User: How does this nanobody sit on its target, inositol monophosphatase from Gammaproteobacteria?

Target: MQPMVNLALRVLREAGEELVHAVERFDFERSSDQDISKFVADSAIRTEKTIIFKLRKHFPEDTFQGRETGTSNNEEQTGNTWLINPLEGQENFRSGLPVYSLVLACQIAGKTEHALIINPVTGQEFTASRGRGAELSGRRMRASSKTKLSQAIVGIKFPGLAQDERNDRIRARIGNLSQQTRMIRALGDDALTLAHLAAGHMDAAWLNNVDSLTLQAGALIAKEAGVLLTDFSGGPDFESEGDVIASNPKLLKSVIKGSL

Starting nanobody: DVQLVESGGGLVQAGGSLRLSCAASGFTLSDFNMYWGRQAPGKGREWVSGIIPEADLEYYASSVKGRFTISRDNAKNTLYLQMNNLKPEDTALYYCATKGYGPGSRLYGRLYWGQGTQVTVSS

In silico complex, binder last:
């Protein structure tokens, strides 16, 4: 494991412990919907600030781009760039479902070099470094080798409530795919979906509107485990809209066809 | 040194055909995802077709599906795009590209493309 990844893991473990403690102590029963929304937002902001504070102590020349607080401090740096989503799976966090994660990527010379996804509740730590493979809690992990969609477990994400043609088409395509797979899983956390796919716990993922910071980390982890990523048509541009098919290579063609 | 050189463009009447070639050097074409893209005057780039060898997959944009066919000759390290039933809206600069993918690829995460070859379809 790379020294930079070891340091980042310690930072994420500490921030994750604080996050878990905060949700355990919050009085959901006596709180309005607005109070809960504020608690979730405040928790994400605090977690991101903690991660940035601890990383900056070791990397004062680096740039930090957080989902909650934007680009930290200086406009331009000569160092590396850290991409942070402090709380993926916010709806799960909000409702007390223990499926949420902290997401971190480090970009060196404009390329994602290291990626970390931690579930602070289970203690699972998904990591990858460019060209060095992927690990789950210090052990090498790889995507599954299933070849038949009918035997596959496929991660999905339902679109938001907006009544428009795009969301209706996505729902229909999920329906088509579900008729052809062994199992559909909607975890409610895009980072953990990609991470579990990389670990072989799922066989493919069909995800819409993935957050760009989460995708940078999740894509590296998945790629290092042998996963192919495309847009919904099998093309190369899955980053612009965050519409992603991620799959072991043998299933990719079937997932594309099955989701039509 | 990665290099992609496109050829085969030209002026053709609507309904006509052209075959584009993309000669690759500096890497083994059959090991990488390869794509054709195009850029019409005053418009953004769009992806037209692609080949993903590991998945045995050929991709086509909806605007060209059924009319265009991507192929390759691994012995010549060359990618092709057969374009049939050409329309004026297919007029564009066509370029081939690769994006490194997967563990251990020295082209990982980088997008390489050639200078392109002009296709003009007259009505």
């Amino acid at each position: 494991m790379q020294p930079m990844v070891n340091l980042a893991l310690r930072v994420l473990r500490e921030a994750g412990e604080e996050l878990v403690h905060a949700v355990e102590r919050f009085d959901f029963e006596r709180s309005s919907d607005q109070d809960i929304s504020k608690f979730v937002a405040d928790s994400a902001i605090r977690t991101e600030k903690t991660i940035i504070f601890k990383l900056r102590k070791h990397f004062p020349e680096d740039t930090f781009q957080g989902r909650e607080t934007g680009t930290s401090n200086n406009e331009e740096q000569t160092g590396n760039t850290w991409l942070i989503n402090p709380l993926e799976g916010q709806e799960n966090f909000r409702s007390g479902l223990p499926v949420y994660s902290l997401v971190l990527a480090c970009q060196i010379a404009g390329k994602t070099e290291h990626a970390l996804i931690i579930n602070p509740v289970t203690g699972q730590e998904f990591t990858a470094s460019r060209g060095r493979g992927a690990e789950l809690s210090g052990r090498r992990m790889r995507a599954s080798s299933k070849t038949k969609l009918s035997q596959a477990i496929v991660g999905i994400k339902f679109p938001g409530l907006a009544q428009d043609e795009r969301n209706d088409r996505i729902r229909a395509r999920i329906g088509n795919l579900s008729q052809q797979t062994r199992m559909i899983r909607a975890l409610g956390d895009d980072a953990l979906t990609l991470a579990h796919l990389a670990a072989g716990h799922m066989d493919a993922a069909w995800l819409n509107n993935v957050d760009s910071l989460t995708l940078q980390a999740g894509a590296l982890i998945a790629k290092e485990a042998g996963v192919l990523l495309t847009d919904f048509s099998g093309g190369p541009d899955f980053e612009s809209e965050g519409d992603v098919i991620a799959s072991n290579p043998k299933l990719l063609k079937s997932v594309i066809k099955g989701s039509l | 040194d990665v290099q992609l050189v496109e050829s085969g463009g030209g002026l053709v009447q609507a309904g006509g055909s052209l075959r584009l070639s993309c000669a690759a050097s500096g890497f083994t074409l059959s090991d990488f995802n390869m794509y054709w893209g195009r850029q019409a005057p005053g418009k953004g780039r769009e992806w037209v077709s692609g080949i993903i060898p590991e998945a045995d997959l050929e991709y086509y944009a909806s605007s060209v599906k059924g009319r265009f066919t991507i192929s390759r000759d691994n012995a010549k390290n060359t990618l092709y795009l057969q374009m049939n039933n050409l329309k004026p809206e297919d007029t564009a600069l066509y370029y081939c590209a690769t994006k490194g993918y997967g563990p251990g690829s020295r082209l990982y995460g980088r997008l390489y493309w050639g200078q392109g070859t002009q296709v003009t379809v007259s009505s």

Model: All structures and outcomes here are computed predictions, not measurements. Numbering runs sequentially along each chain, without an antibody scheme.

In the binder's CDR2, E54 rests on target P249, A55 on L252, and L57 on L252, K253 and I256, while D56 makes a salt bridge and a backbone hydrogen bond to K253. Binder Y59 lies along the target loop from S233 to G235, and binder Y35 and framework W47 meet target P236.

In CDR3, Y101 lies against target K223, V227 and L228, hydrogen bonding to the backbone of the last two. Binder P103 meets target K223 and E224, Y108 reaches R130, L220 and K223, and R110 sits by the like-charged K111.

User: What comes of N to D at position 33 with G to R at position 102?

Model: The modelled interface improves, making this mutant the running best. Position 33 in CDR1 has no stable target contact before or after. Binder G102 grazes target K223, whereas R102 has no steady partner, and binder Y101 loses its packing against target L228. These contacts don't explain the gain, and neither mutation can be credited alone.

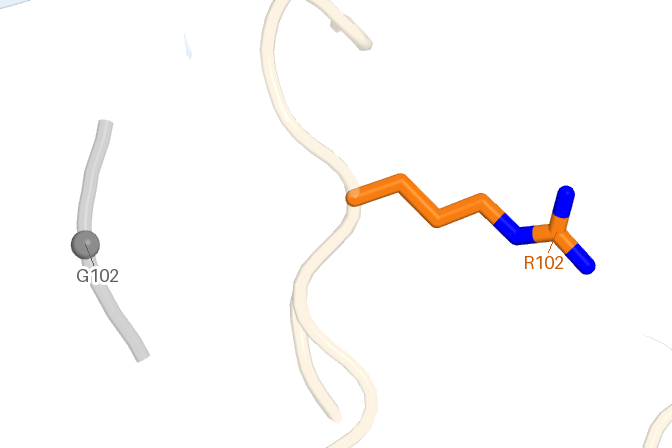
G to R at position 102, with the old binder overlaid on the new pose; close-ups show old side chains gray, new ones orange and any target residues blue. Dashes in these pictures mark polar contacts in a single prediction; a bond that most other predictions lack is treated as absent in the text.

User: And Y to Q at position 108?

Model: The modelled interface holds level, so the running best stays. Glutamine keeps the contact with target R130 and adds a hydrogen bond to the backbone of G131, suggesting that an aromatic ring is dispensable here.

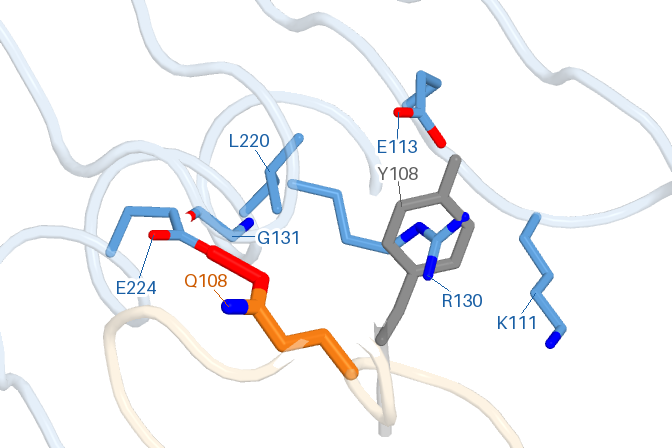
Y to Q at position 108, with target R130, G131, L220 and E224.

User: What about I to Q at position 52 with Y to R at position 108?

Model: The modelled interface deteriorates sharply, and both are dropped. In the running best, I52 in CDR2 lightly touches target L228, T230, G234 and L252, and Y108 leans on target R130. The mutant cannot be placed reliably. A polar group near the leucines, or a positive charge near R130, could be responsible.

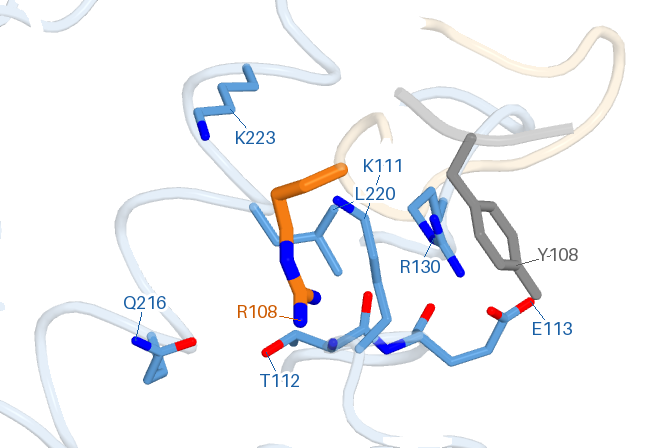
Y to R at position 108, overlaid on the earlier pose, with target K111, R130 and K223.

User: How does R to K at position 110 fare?

Model: It leaves the modelled interface much the same and is not kept. Arginine only skims target K111, and lysine still puts a positive charge near it. Binder Y101 regains its packing against target L228, without evident benefit.

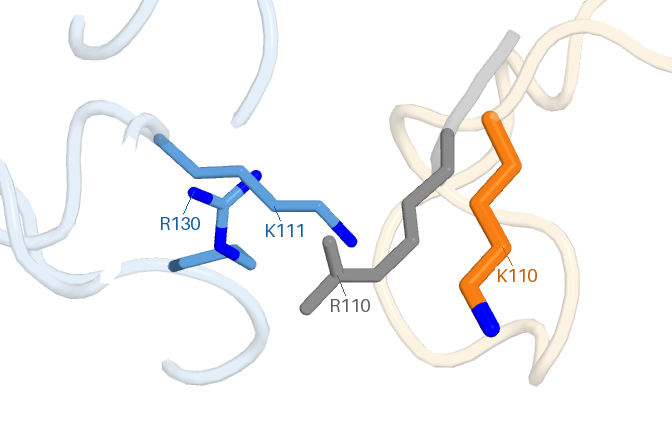
R to K at position 110, with target K111 and R130.

User: What does A to Y at position 55 do?

Model: The modelled interface deteriorates greatly, so alanine stays. Its methyl group sits against target L252, while the tyrosine mutant has no dependable placement. There is probably too little room for a ring.

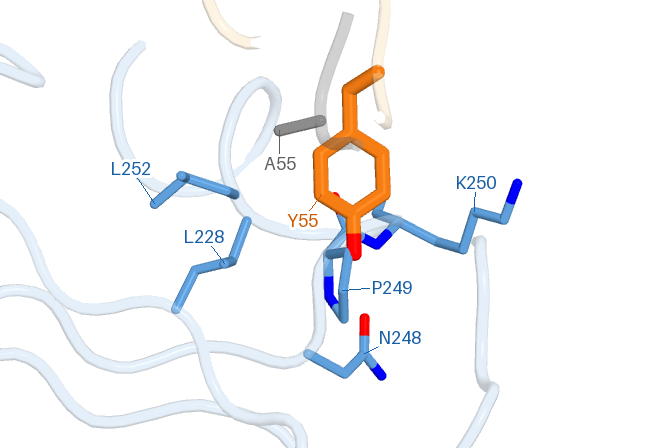
A to Y at position 55, overlaid on the earlier pose, with target L228, P249 and L252.

User: And L to D at position 57 with Y to H at position 59?

Model: A large deterioration of the modelled interface rules out the pair. Binder L57 covers target L252 and I256, and Y59 follows target S233 to G235; where the mutant sits is uncertain. Aspartate would suit that hydrophobic patch poorly, and histidine may cover less of the loop, but their effects cannot be separated.

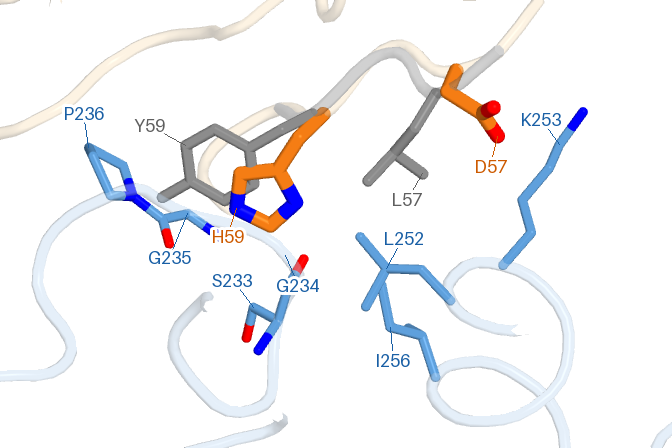
L to D at position 57 and Y to H at position 59, overlaid on the earlier pose, with target S233 to P236, L252 and I256.

User: What about D to E at position 56 with R to G at position 106?

Model: The modelled interface is essentially unchanged, and neither is carried forward. Binder E56 keeps the backbone hydrogen bond to target K253 but loses the salt bridge, which may therefore be dispensable. Position 106 in CDR3 has no lasting target contact either way.

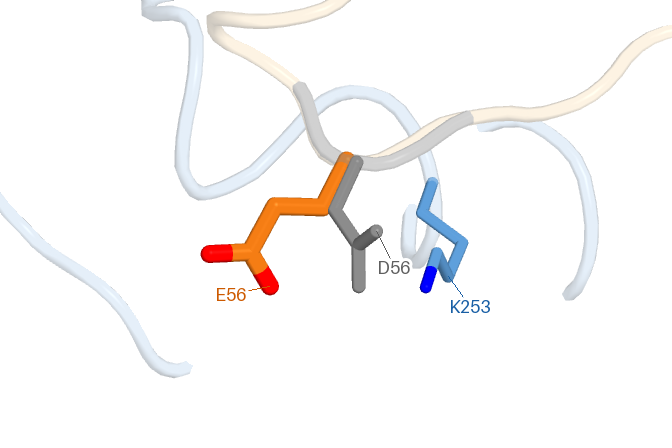
D to E at position 56, with target K253.

User: What happens with L to I at position 29?

Model: The modelled interface neither improves nor deteriorates appreciably, so leucine remains. Neither of these similarly sized CDR1 side chains steadily contacts the target. Elsewhere, binder Y108 picks up target L220.

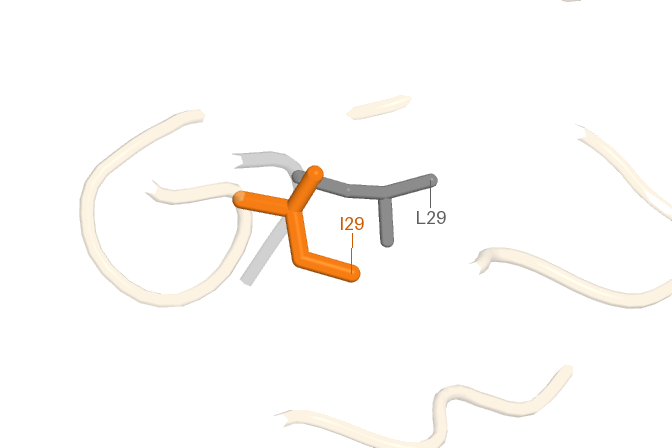
L to I at binder position 29.

User: And L to F at position 29?

Model: The modelled interface deteriorates severely, and the mutation is discarded. Binder L29 has no steady target contact to lose, yet the mutant cannot be positioned with confidence. Since isoleucine is tolerated, the bulkier ring may disturb the nanobody's own loop packing.

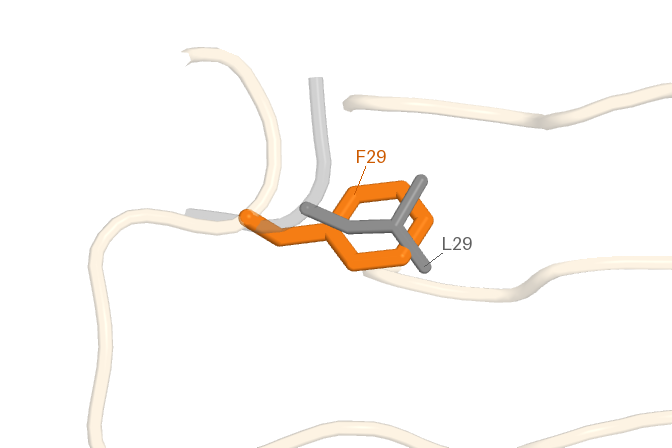
L to F at binder position 29, overlaid on the earlier pose.

User: What follows from K to Q at position 99 with R to P at position 106?

Model: Together they make the modelled interface deteriorate steeply, so the running best stands. Binder K99 brushes target P236 and F238, R106 has no steady partner, and the mutant's placement is unreliable. Glycine was tolerated at 106 in another pair, so proline's rigidity or the loss of K99 might distort CDR3.

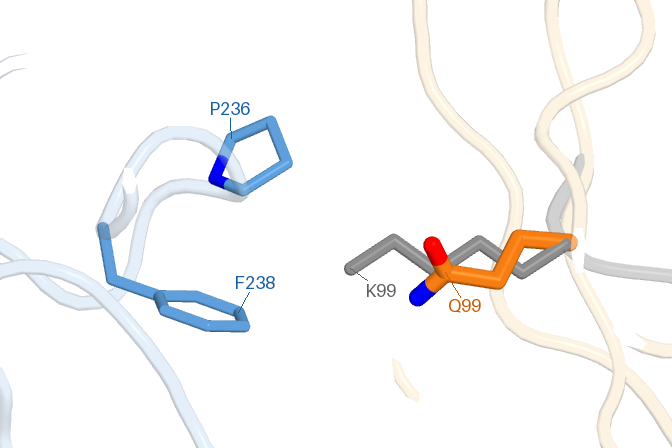
K to Q at position 99, overlaid on the earlier pose, with target P236 and F238.

User: How about F to Y at position 32?

Model: This improves the modelled interface, and Y32 joins D33 and R102 in the running best. Neither ring has a stable target contact, so the contacts offer no explanation. The added hydroxyl might help settle CDR1.

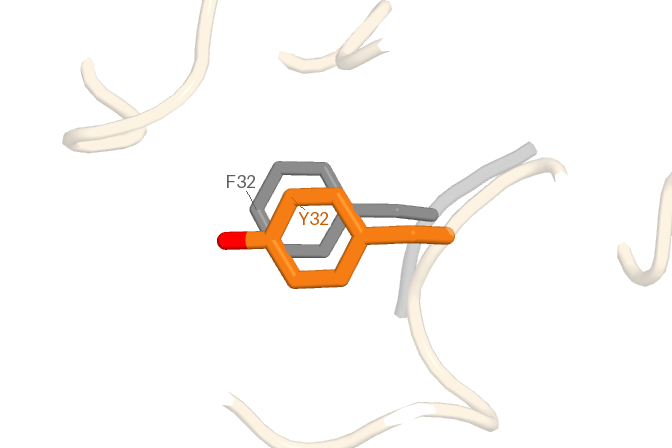
F to Y at binder position 32.

User: And R to I at position 110?

Model: The modelled interface stays about level, and arginine is retained. Isoleucine removes the like charge beside target K111 and only grazes that residue, suggesting the repulsion costs little.

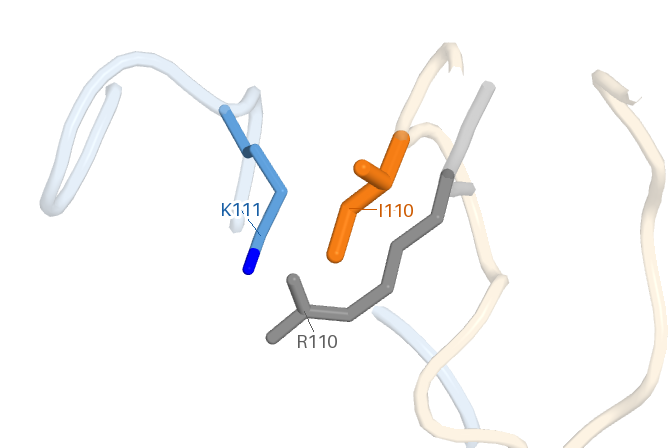
R to I at position 110, with target K111.

User: What does E to K at position 54 do?

Model: The modelled interface deteriorates, so glutamate stays. Both side chains rest on target P249, but binder Y59 loses target P236 and binder Y108 loses target G131. A positive charge may be unwelcome near the target helix carrying K250 and K253.

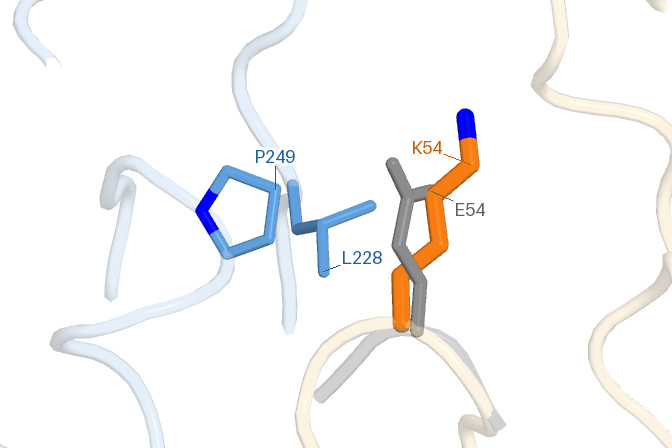
E to K at position 54, with target L228 and P249.

User: What about R to L at position 110?

Model: There is no real change in the modelled interface, and leucine is not adopted. Like isoleucine, it trades the like-charge approach to target K111 for a glancing touch.

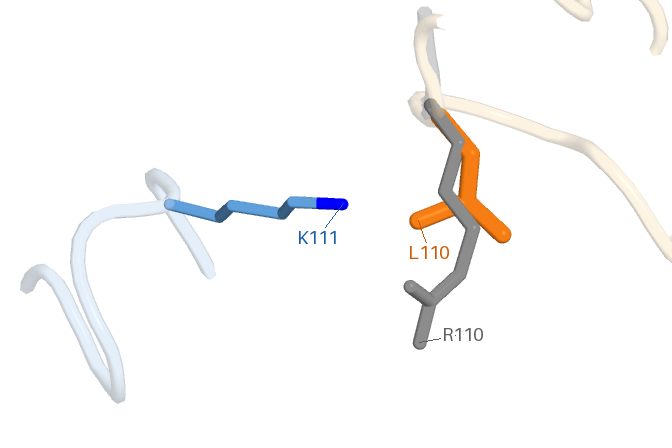
R to L at position 110, with target K111.

User: How does Y to N at position 59 fare?

Model: The modelled interface deteriorates heavily, so tyrosine is kept. Its ring spans target S233 to P236, whereas asparagine offers just a hydrogen bond to the S233 backbone. Binder D56 loses its salt bridge to target K253, L57 loses I256, and Y108 loses G131. New contacts from binder W47 to target G234 and G235, and from Y108 to L220, do not compensate. The exposed backbone of this glycine-rich loop seems to suit a broad, flat ring.

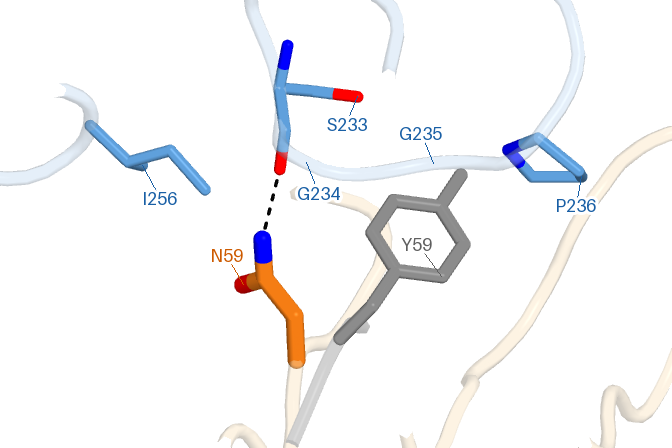
Y to N at position 59, with target S233 to P236 and I256.

User: And Y to D at position 101?

Model: The modelled interface improves, and this mutant becomes the running best. Tyrosine lies against target K223 and L228, while aspartate forms a salt bridge with K223. Pairing with that lysine's charge appears more useful than covering it with a ring.

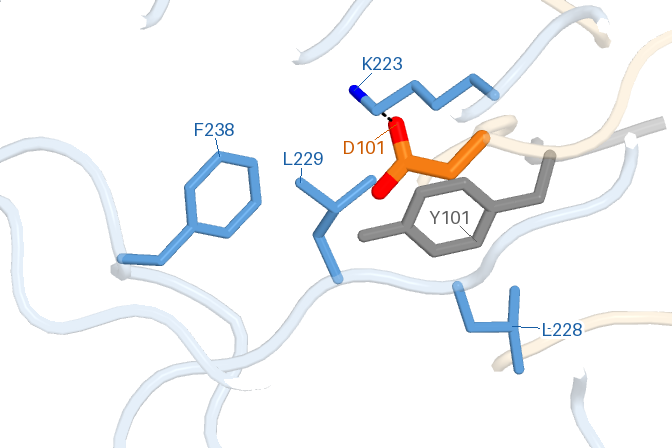
Y to D at position 101, with target K223 and L228.

User: Which design is best overall?

Model: It is the one with Y32, D33, D101 and R102: DVQLVESGGGLVQAGGSLRLSCAASGFTLSDYDMYWGRQAPGKGREWVSGIIPEADLEYYASSVKGRFTISRDNAKNTLYLQMNNLKPEDTALYYCATKGDRPGSRLYGRLYWGQGTQVTVSS

Its modelled interface is greatly improved over the start and is predicted with moderate confidence. CDR2 keeps its main contacts. Binder R102 now rests on target L228, Y108 hydrogen bonds to target E224, and the G109 backbone bonds to target K111.

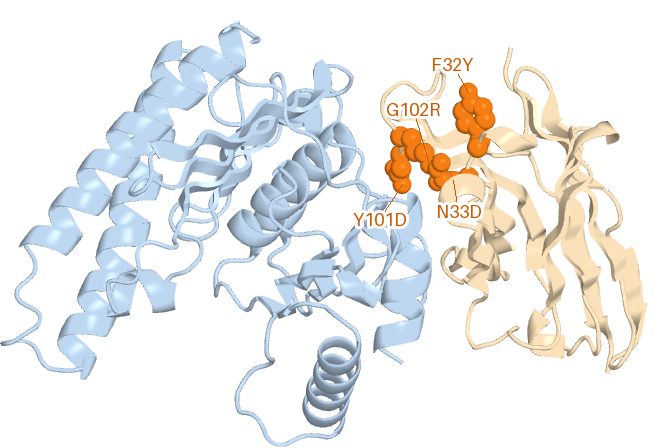
The final complex, with the target pale blue, the binder pale orange and side chains that differ from the start as orange spheres.

User: What does this target want from a binder?

Model: The predictions favor a closely fitting CDR2: a small residue at 55 against target L252, tyrosine at 59 along target S233 to P236, and probably a hydrophobic residue at 57 over target L252 and I256. In CDR3 they favor aspartate at 101, facing target K223. They also favor binder Y32 and the pairing of D33 with R102, for less clear reasons. Binder position 110 tolerates lysine, isoleucine or leucine, and 108 accepts glutamine.

They disfavor bulky rings at binder positions 29 and 55, lysine at 54 and asparagine at 59. Binder Q52 with R108, D57 with H59, and Q99 with P106 are also disfavored, though only as pairs.